Researcher: The target is RelE, the toxin of the bacterial RelE/RelB toxin-antitoxin system. The site is a largely helical surface mixing charged and hydrophobic side chains, and the binder is a nanobody.

Target sequence: MSIMTLLPRFVEFVFLPSFERTAEGVLSESDIRELECTLLENPREGPVMRGTGGVRKARAAIEGRGKSGSARVIYLYVEARAKIYFLLCFPKNEQANLTPEQTRRIRMLVAQLEAEE

Starting nanobody: QVQLQESGGGLVQAGGSLRLSCTTSGFTYRFDEFSWFRQAPGEEREFVGAIMWGSSITDYADSVKGRFTISRDNAKNTFYLQMNSLKTEDTAVYYCARGVLSFRASDNDVWGQGTQVTVSS

Co-folded model of the target and the binder:
Amino acid sequence: MSIMTLLPRFVEFVFLPSFERTAEGVLSESDIRELECTLLENPREGPVMRGTGGVRKARAAIEGRGKSGSARVIYLYVEARAKIYFLLCFPKNEQANLTPEQTRRIRMLVAQLEAEE
Amino acid sequence: QVQLQESGGGLVQAGGSLRLSCTTSGFTYRFDEFSWFRQAPGEEREFVGAIMWGSSITDYADSVKGRFTISRDNAKNTFYLQMNSLKTEDTAVYYCARGVLSFRASDNDVWGQGTQVTVSS
Repeated sequence: MSIMTLLPRFVEFVFLPSFERTAEGVLSESDIRELECTLLENPREGPVMRGTGGVRKARAAIEGRGKSGSARVIYLYVEARAKIYFLLCFPKNEQANLTPEQTRRIRMLVAQLEAEE
Repeated sequence: QVQLQESGGGLVQAGGSLRLSCTTSGFTYRFDEFSWFRQAPGEEREFVGAIMWGSSITDYADSVKGRFTISRDNAKNTFYLQMNSLKTEDTAVYYCARGVLSFRASDNDVWGQGTQVTVSS
């Protein structure tokens, strides 16, 4: 019996080039898998970031780093298509909030992703 | 994959106008961002503006808003930077680039070769 048959929903995870670029050297494959499991349970786990058109931030634990090992993951959940897009990753202490420029460009990207079929 | 080539640079007097072109080739995705960056001597490359390929939505650096316009022509696989009301501080090598969420030069994965724009007083 597969553990996946016990989950209430299925979601496709999409890793954009921006996430792959920023997560390199920060999150391992197993760290990302743990975050995926968390978001499958609750896709709206992370709070919405103001001005982004619905982008959320989540904490990803970094295995082997003790209590202080985490990174912030910026993601968009598109419920209508059952997709979670991973957009960006920041080490825990690198950046607390998006800059106005980042927010604007993320909003542009969100509009494009939500228009995707 | 994607290859980019700029053209249209040259010498222009302050207050004048110039249009740069960037021809794209290869496969493009709807979420690709095509952008213009510029680099003055002794400076880092600076973001000028971008266009989202799928939606044609644009964004600009504050220093060029109202003076520069980005557009595209899908039939020619080309996007443009229309530069009006040029100032001497606009003198730089202009590059077109592709990426996703690209604010700094290091965020882009494809670059053109650059075209010189010189604005004289």

Modeller: Structures and outcomes here are computed, not measured, with each effect resting on how a predicted interface is rated. Numbering runs sequentially along each chain. Each mutant is compared with the parent sequence, meaning the best design so far.

Researcher: What does R30L/F103H do, in CDR1 and CDR3?

Modeller: It ranks lower. In the parent sequence, R30 lies against target Q112, and F103 against target E101, Q102 and R105. The mutant cannot be placed reliably, so neither mutation can be singled out.

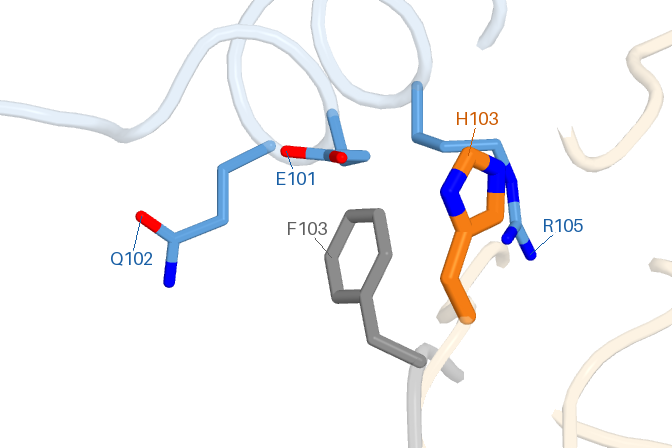
F103H overlaid on the parent pose near target E101, Q102 and R105, with the old side chain gray, the new one orange and target residues blue. Only one of the repeated predictions is pictured each time, with dashes for its possible hydrogen bonds; a bond that most other predictions lack is treated as absent in the text.

Researcher: And F31L/T58I, in CDR1 and CDR2?

Modeller: Predicted affinity decreases. F31 only grazes target P17, L109 and Q112, as T58 does target M108. With the mutant's pose uncertain, these faint contacts don't explain the loss.

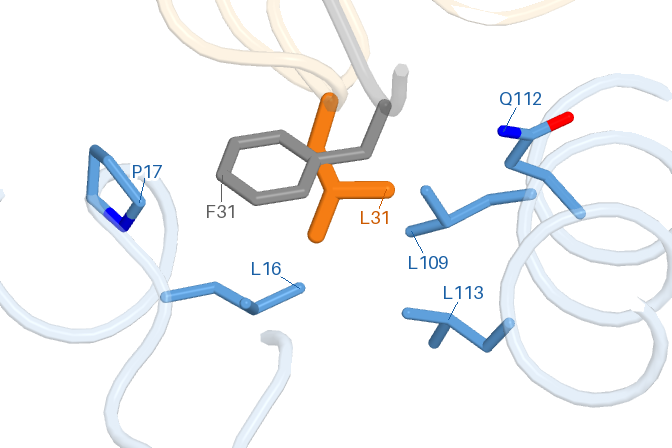
F31L with target L16, P17, L109, Q112 and L113.

Researcher: How about A50S/L101V, in CDR2 and CDR3?

Modeller: It ranks about level, so the parent sequence stays. Valine keeps leucine's packing on target L88, R105 and I106 but loses S18, L109 and R21, while position 50 remains marginal. The pose shifts, and new CDR1 contacts with target L109 and Q112 may compensate.

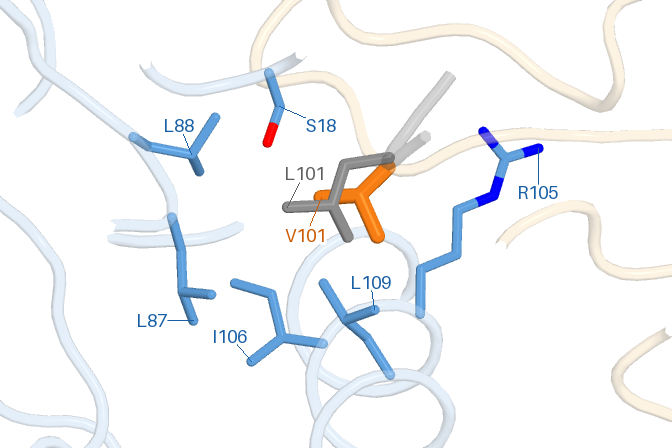
L101V with target S18, L88, R105, I106 and L109.

Researcher: What if A50K/S102E adds charges to those loops?

Modeller: That mutant underperforms in silico. Beforehand, A50 brushes target R105 and S102 makes a backbone hydrogen bond to it. Lysine might repel that arginine, but there is no trustworthy pose to check.

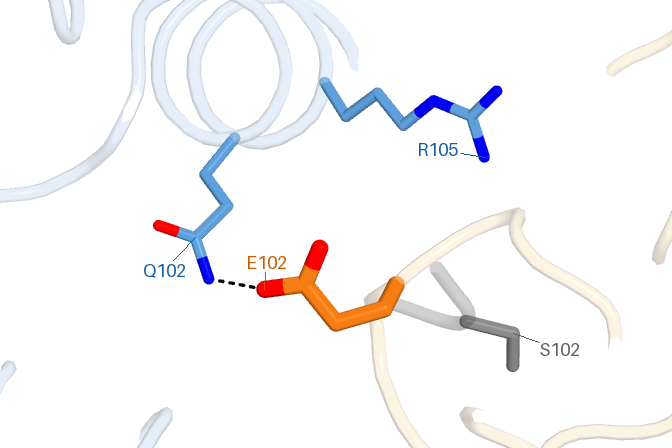
S102E beside target Q102 and R105.

Researcher: And two acids in CDR2, A50D/I57E?

Modeller: They are predicted to destabilize the complex. I57 rests on target M108, and glutamate may suit that greasy neighbour poorly. The new arrangement is unresolved, however, and A50D could also contribute.

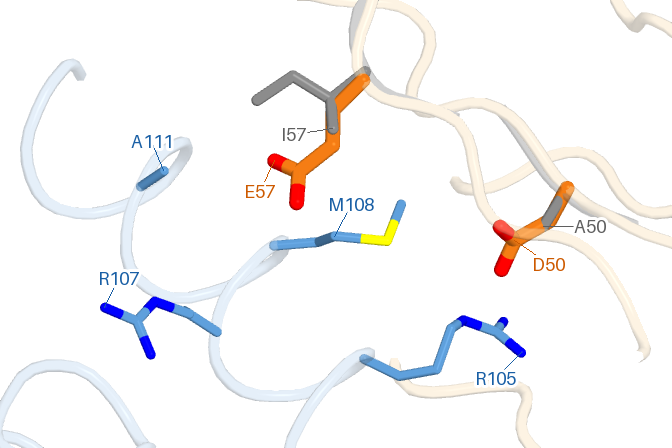
A50D/I57E overlaid on the parent pose near target R105, R107, M108 and A111.

Researcher: What about S106G in CDR3?

Modeller: Predicted affinity is essentially unchanged, and the mutation is not kept. Serine and glycine both merely skim target R21, suggesting the hydroxyl contributes little.

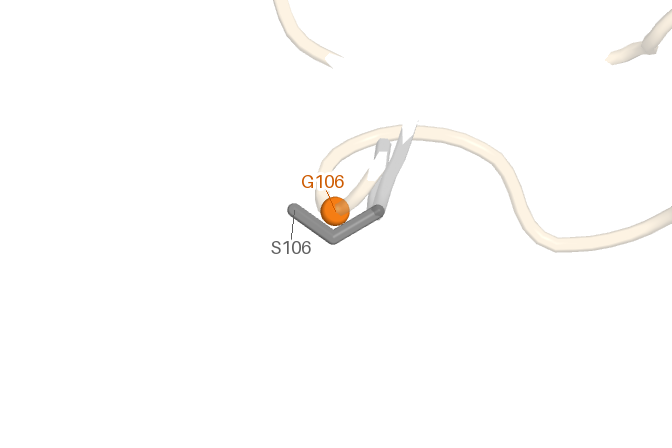
S106G, with no target residue close enough to draw.

Researcher: And M52V in CDR2?

Modeller: It is expected to be a weaker binder. Methionine spans target M108, L109 and Q112. Short, branched valine may lack a way to engage that patch, though the mutant's placement is uncertain.

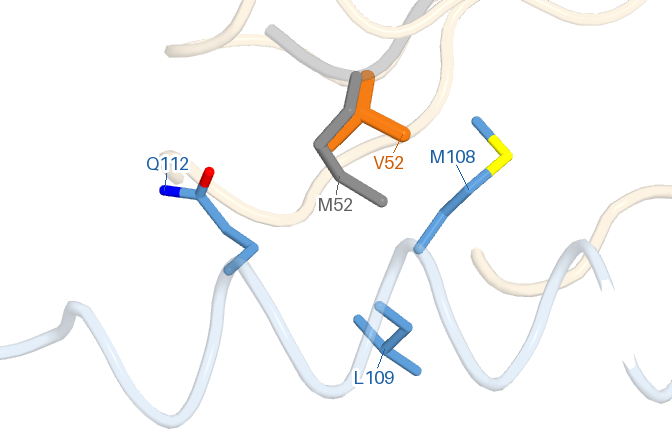
M52V with target M108, L109 and Q112.

Researcher: What happens with E33Q in CDR1?

Modeller: It ranks far higher and becomes the parent sequence. Glutamate's salt bridge with target R105 gives way to a hydrogen bond to that residue's backbone, plus packing on R105 and M108. A neutral amide probably sits against this helix more comfortably than a charge.

The pose also shifts. Binder Y29, R30 and F31 gain contacts with target P17, Q112 and L109 respectively, some CDR2 contacts disappear, and F103 now lies among target L88, F90 and L98. The gain may reflect this whole rearrangement.

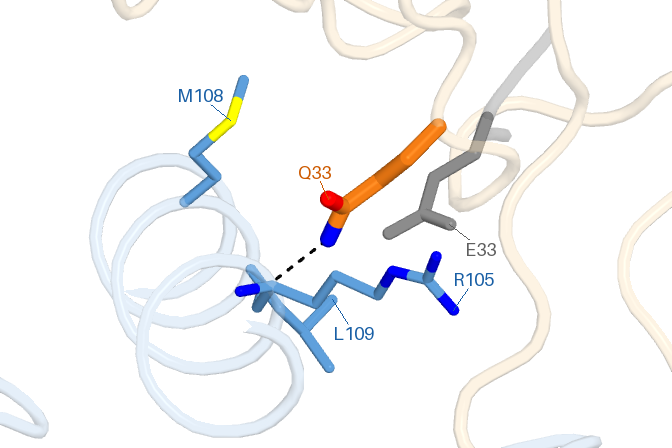
E33Q with target R105, M108 and L109.

Researcher: On that background, what does L101E do in CDR3?

Modeller: Predicted affinity decreases. Leucine packs against target L88, Q102 and I106, whereas glutamate turns to P17 and S18, hydrogen bonding to the latter's backbone. Losing leucine's hydrophobic packing probably matters, even though binder F103 picks up target I106 and L109.

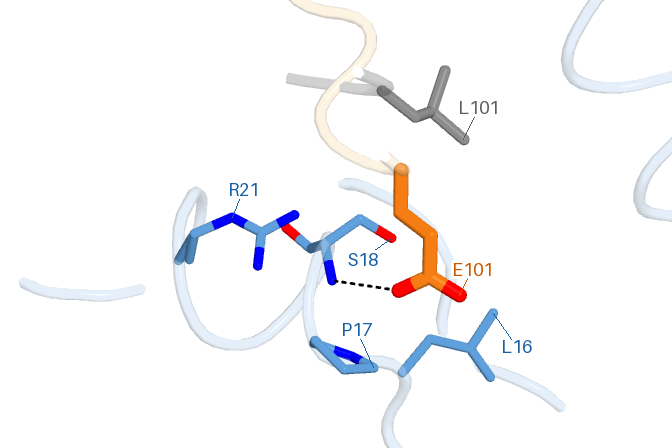
L101E near target L16, P17, S18 and R21, with the parent overlaid on the mutant pose.

Researcher: And D59Q/F103L, in CDR2 and CDR3?

Modeller: The pair underperforms in silico. Position 59 loses its salt bridge to target R107. Leucine at 103 keeps target F90 and gains T22 but leaves L88 and L98. Either loss could be responsible.

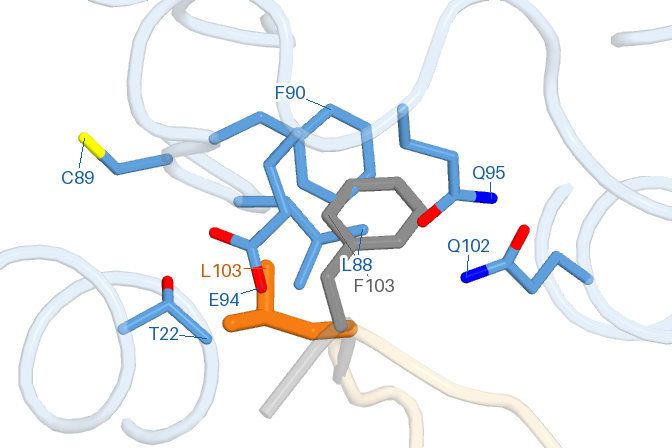
F103L with target T22, L88, F90 and Q102.

Researcher: How does V100Y fare in CDR3?

Modeller: It ranks lower. Tyrosine retains the backbone hydrogen bond to target R105 and adds packing on R21, but binder L101 loses its backbone hydrogen bond to R21. The ring may disturb that neighbouring interaction.

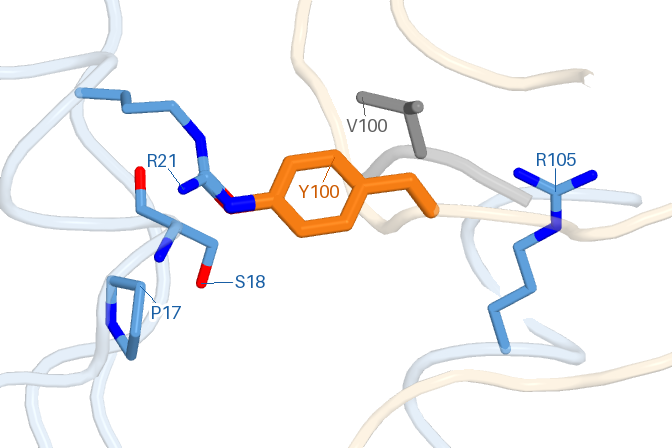
V100Y with target P17, S18, R21 and R105.

Researcher: What about R30D/D107V, in CDR1 and CDR3?

Modeller: This is expected to be a much weaker binder. Salt bridges from R30 to target E116 and from D107 to target R21 vanish, and the replacements hardly reach RelE. Binder D109 also loses its bridge to target R105. The combined loss of charge pairing is a likely cause.

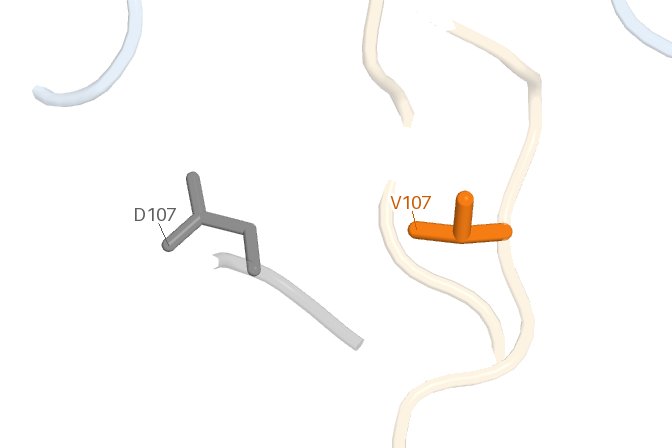
D107V, with the parent overlaid on the mutant pose and no target residue close enough to draw.

Researcher: And F103L/D107P, both in CDR3?

Modeller: Together they are predicted to destabilize the complex. Here leucine keeps target L88, F90 and L98, but proline abandons the salt bridge to R21, and binder D59 loses target R107. Lost charge pairing may matter, though neither mutation is isolated.

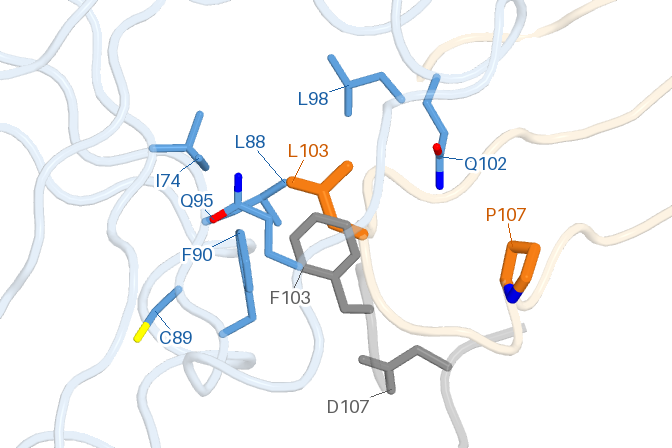
F103L/D107P with target I74, L88, F90 and L98.

Researcher: What does D109L do in CDR3?

Modeller: It underperforms in silico. Leucine still touches target R105 but cannot replace aspartate's salt bridge, suggesting that charge matters here. Binder V100 also loses its backbone hydrogen bond to R105, and D59 its bridge to target R107.

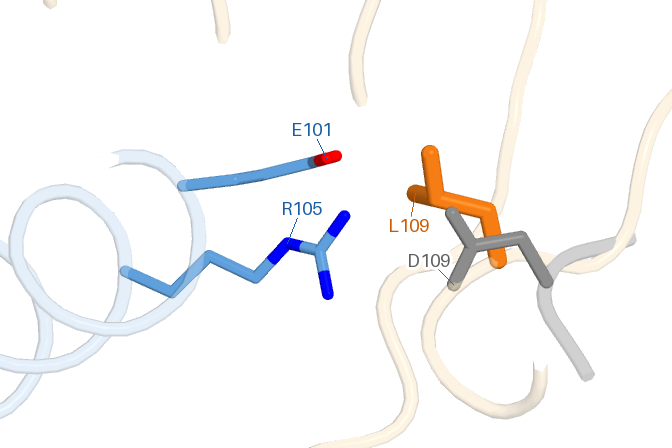
D109L beside target E101 and R105.

Researcher: And M52N/V100D, in CDR2 and CDR3?

Modeller: Predicted affinity holds about steady, so neither is carried forward. Asparagine gives up target L109 but hydrogen bonds to Q112 and the M108 backbone, while aspartate adds a salt bridge to target R21. Backbone hydrogen bonds lost by binder L101 and S102 may offset those gains.

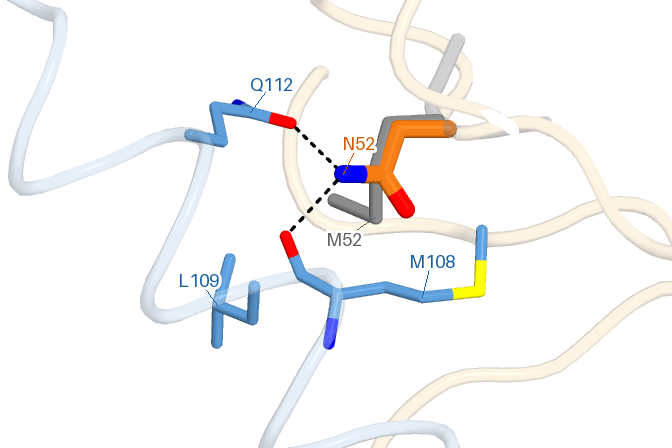
M52N with target M108, L109 and Q112.

Researcher: How about I57V/F103R in the same loops?

Modeller: It ranks far lower. In the parent sequence, I57 meets target A111 and Q112, and F103 occupies the target's L88, F90 and L98 patch. Arginine plausibly suits that hydrophobic patch poorly, but no dependable pose emerges, and I57V may contribute.

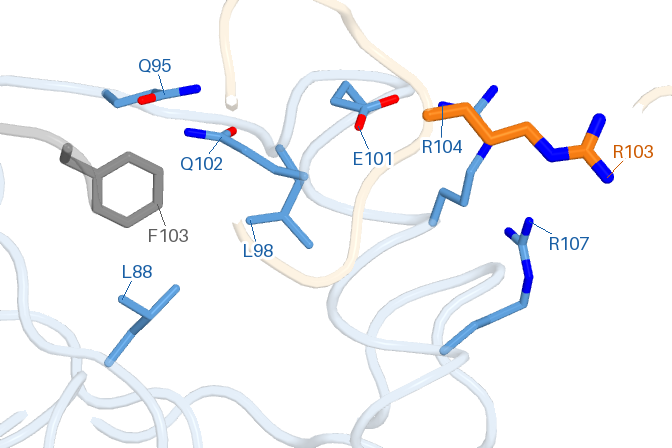
F103R overlaid on the parent pose near target L88, L98, E101 and Q102.

Researcher: What about D109K in CDR3?

Modeller: Predicted affinity decreases. Lysine finds a salt bridge with target E101, but puts a positive charge beside R105, aspartate's former partner. Together with D109L, this suggests a preference for an acid here.

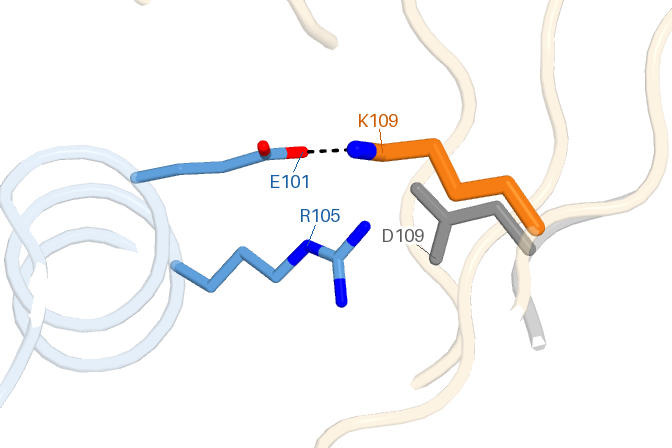
D109K beside target E101 and R105.

Researcher: And F31Y/N108D, in CDR1 and CDR3?

Modeller: It outperforms the parent sequence in silico, and both mutations are kept. Tyrosine preserves the ring's packing on target L16, L109, Q112, L113 and E116, and adds a hydrogen bond to E116. Binder position 108 makes no consistent contact before or after. Elsewhere, S55 gains packing on target Q112, while D59 loses its bridge to target R107. The new hydroxyl is a plausible explanation, but its effect cannot be separated from N108D.

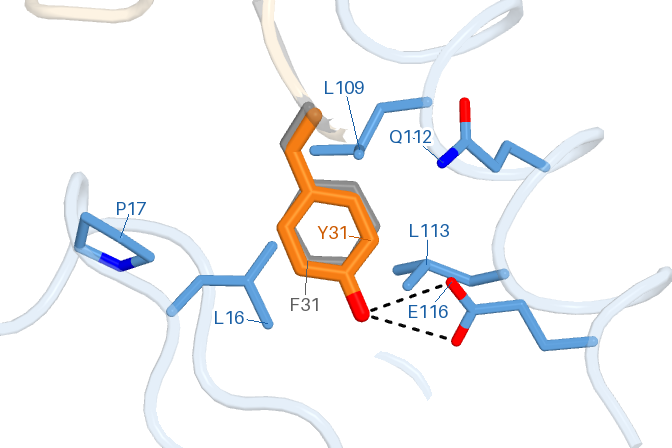
F31Y with target L16, L109, Q112, L113 and E116.

Researcher: Which design is best overall?

Modeller: F31Y/E33Q/N108D, which ranks far higher than the start. Its predicted interface is moderately confident.

Final nanobody: QVQLQESGGGLVQAGGSLRLSCTTSGFTYRYDQFSWFRQAPGEEREFVGAIMWGSSITDYADSVKGRFTISRDNAKNTFYLQMNSLKTEDTAVYYCARGVLSFRASDDDVWGQGTQVTVSS

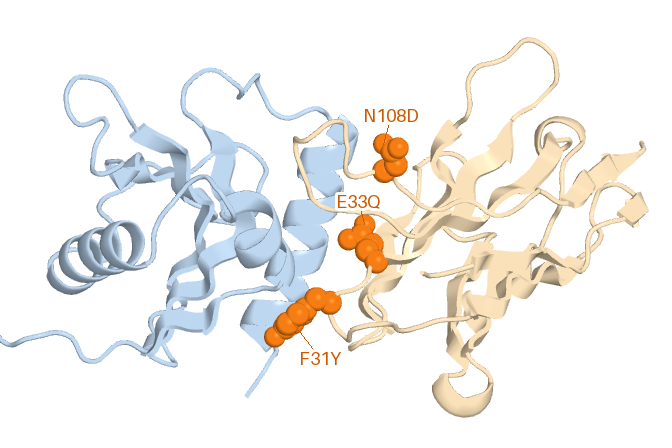
The whole final complex, with the target pale blue, the binder pale orange and side chains that differ from the start as orange spheres.

Researcher: What does this target want from a binder?

Modeller: The predictions favor close packing along the target helix bearing R105, M108, L109 and Q112. The clearest preference is neutral glutamine over glutamate at binder position 33. The best design pairs it with an aromatic ring at 31 that can hydrogen bond to target E116, and methionine at 52, although asparagine there is tolerated alongside V100D.

In CDR3, they favor hydrophobic side chains at 101 and 103, facing target L88, F90, L98 and I106. Around this core sit complementary charges: binder R30 with target E116, D107 with target R21, and D109 with target R105. The evidence for positions 30, 31, 103 and 107 comes only from paired mutations.

The predictions argue against charges at 101 or 103, valine at 52, tyrosine at 100, and removing the acids that pair with target R21 and R105 from CDR3.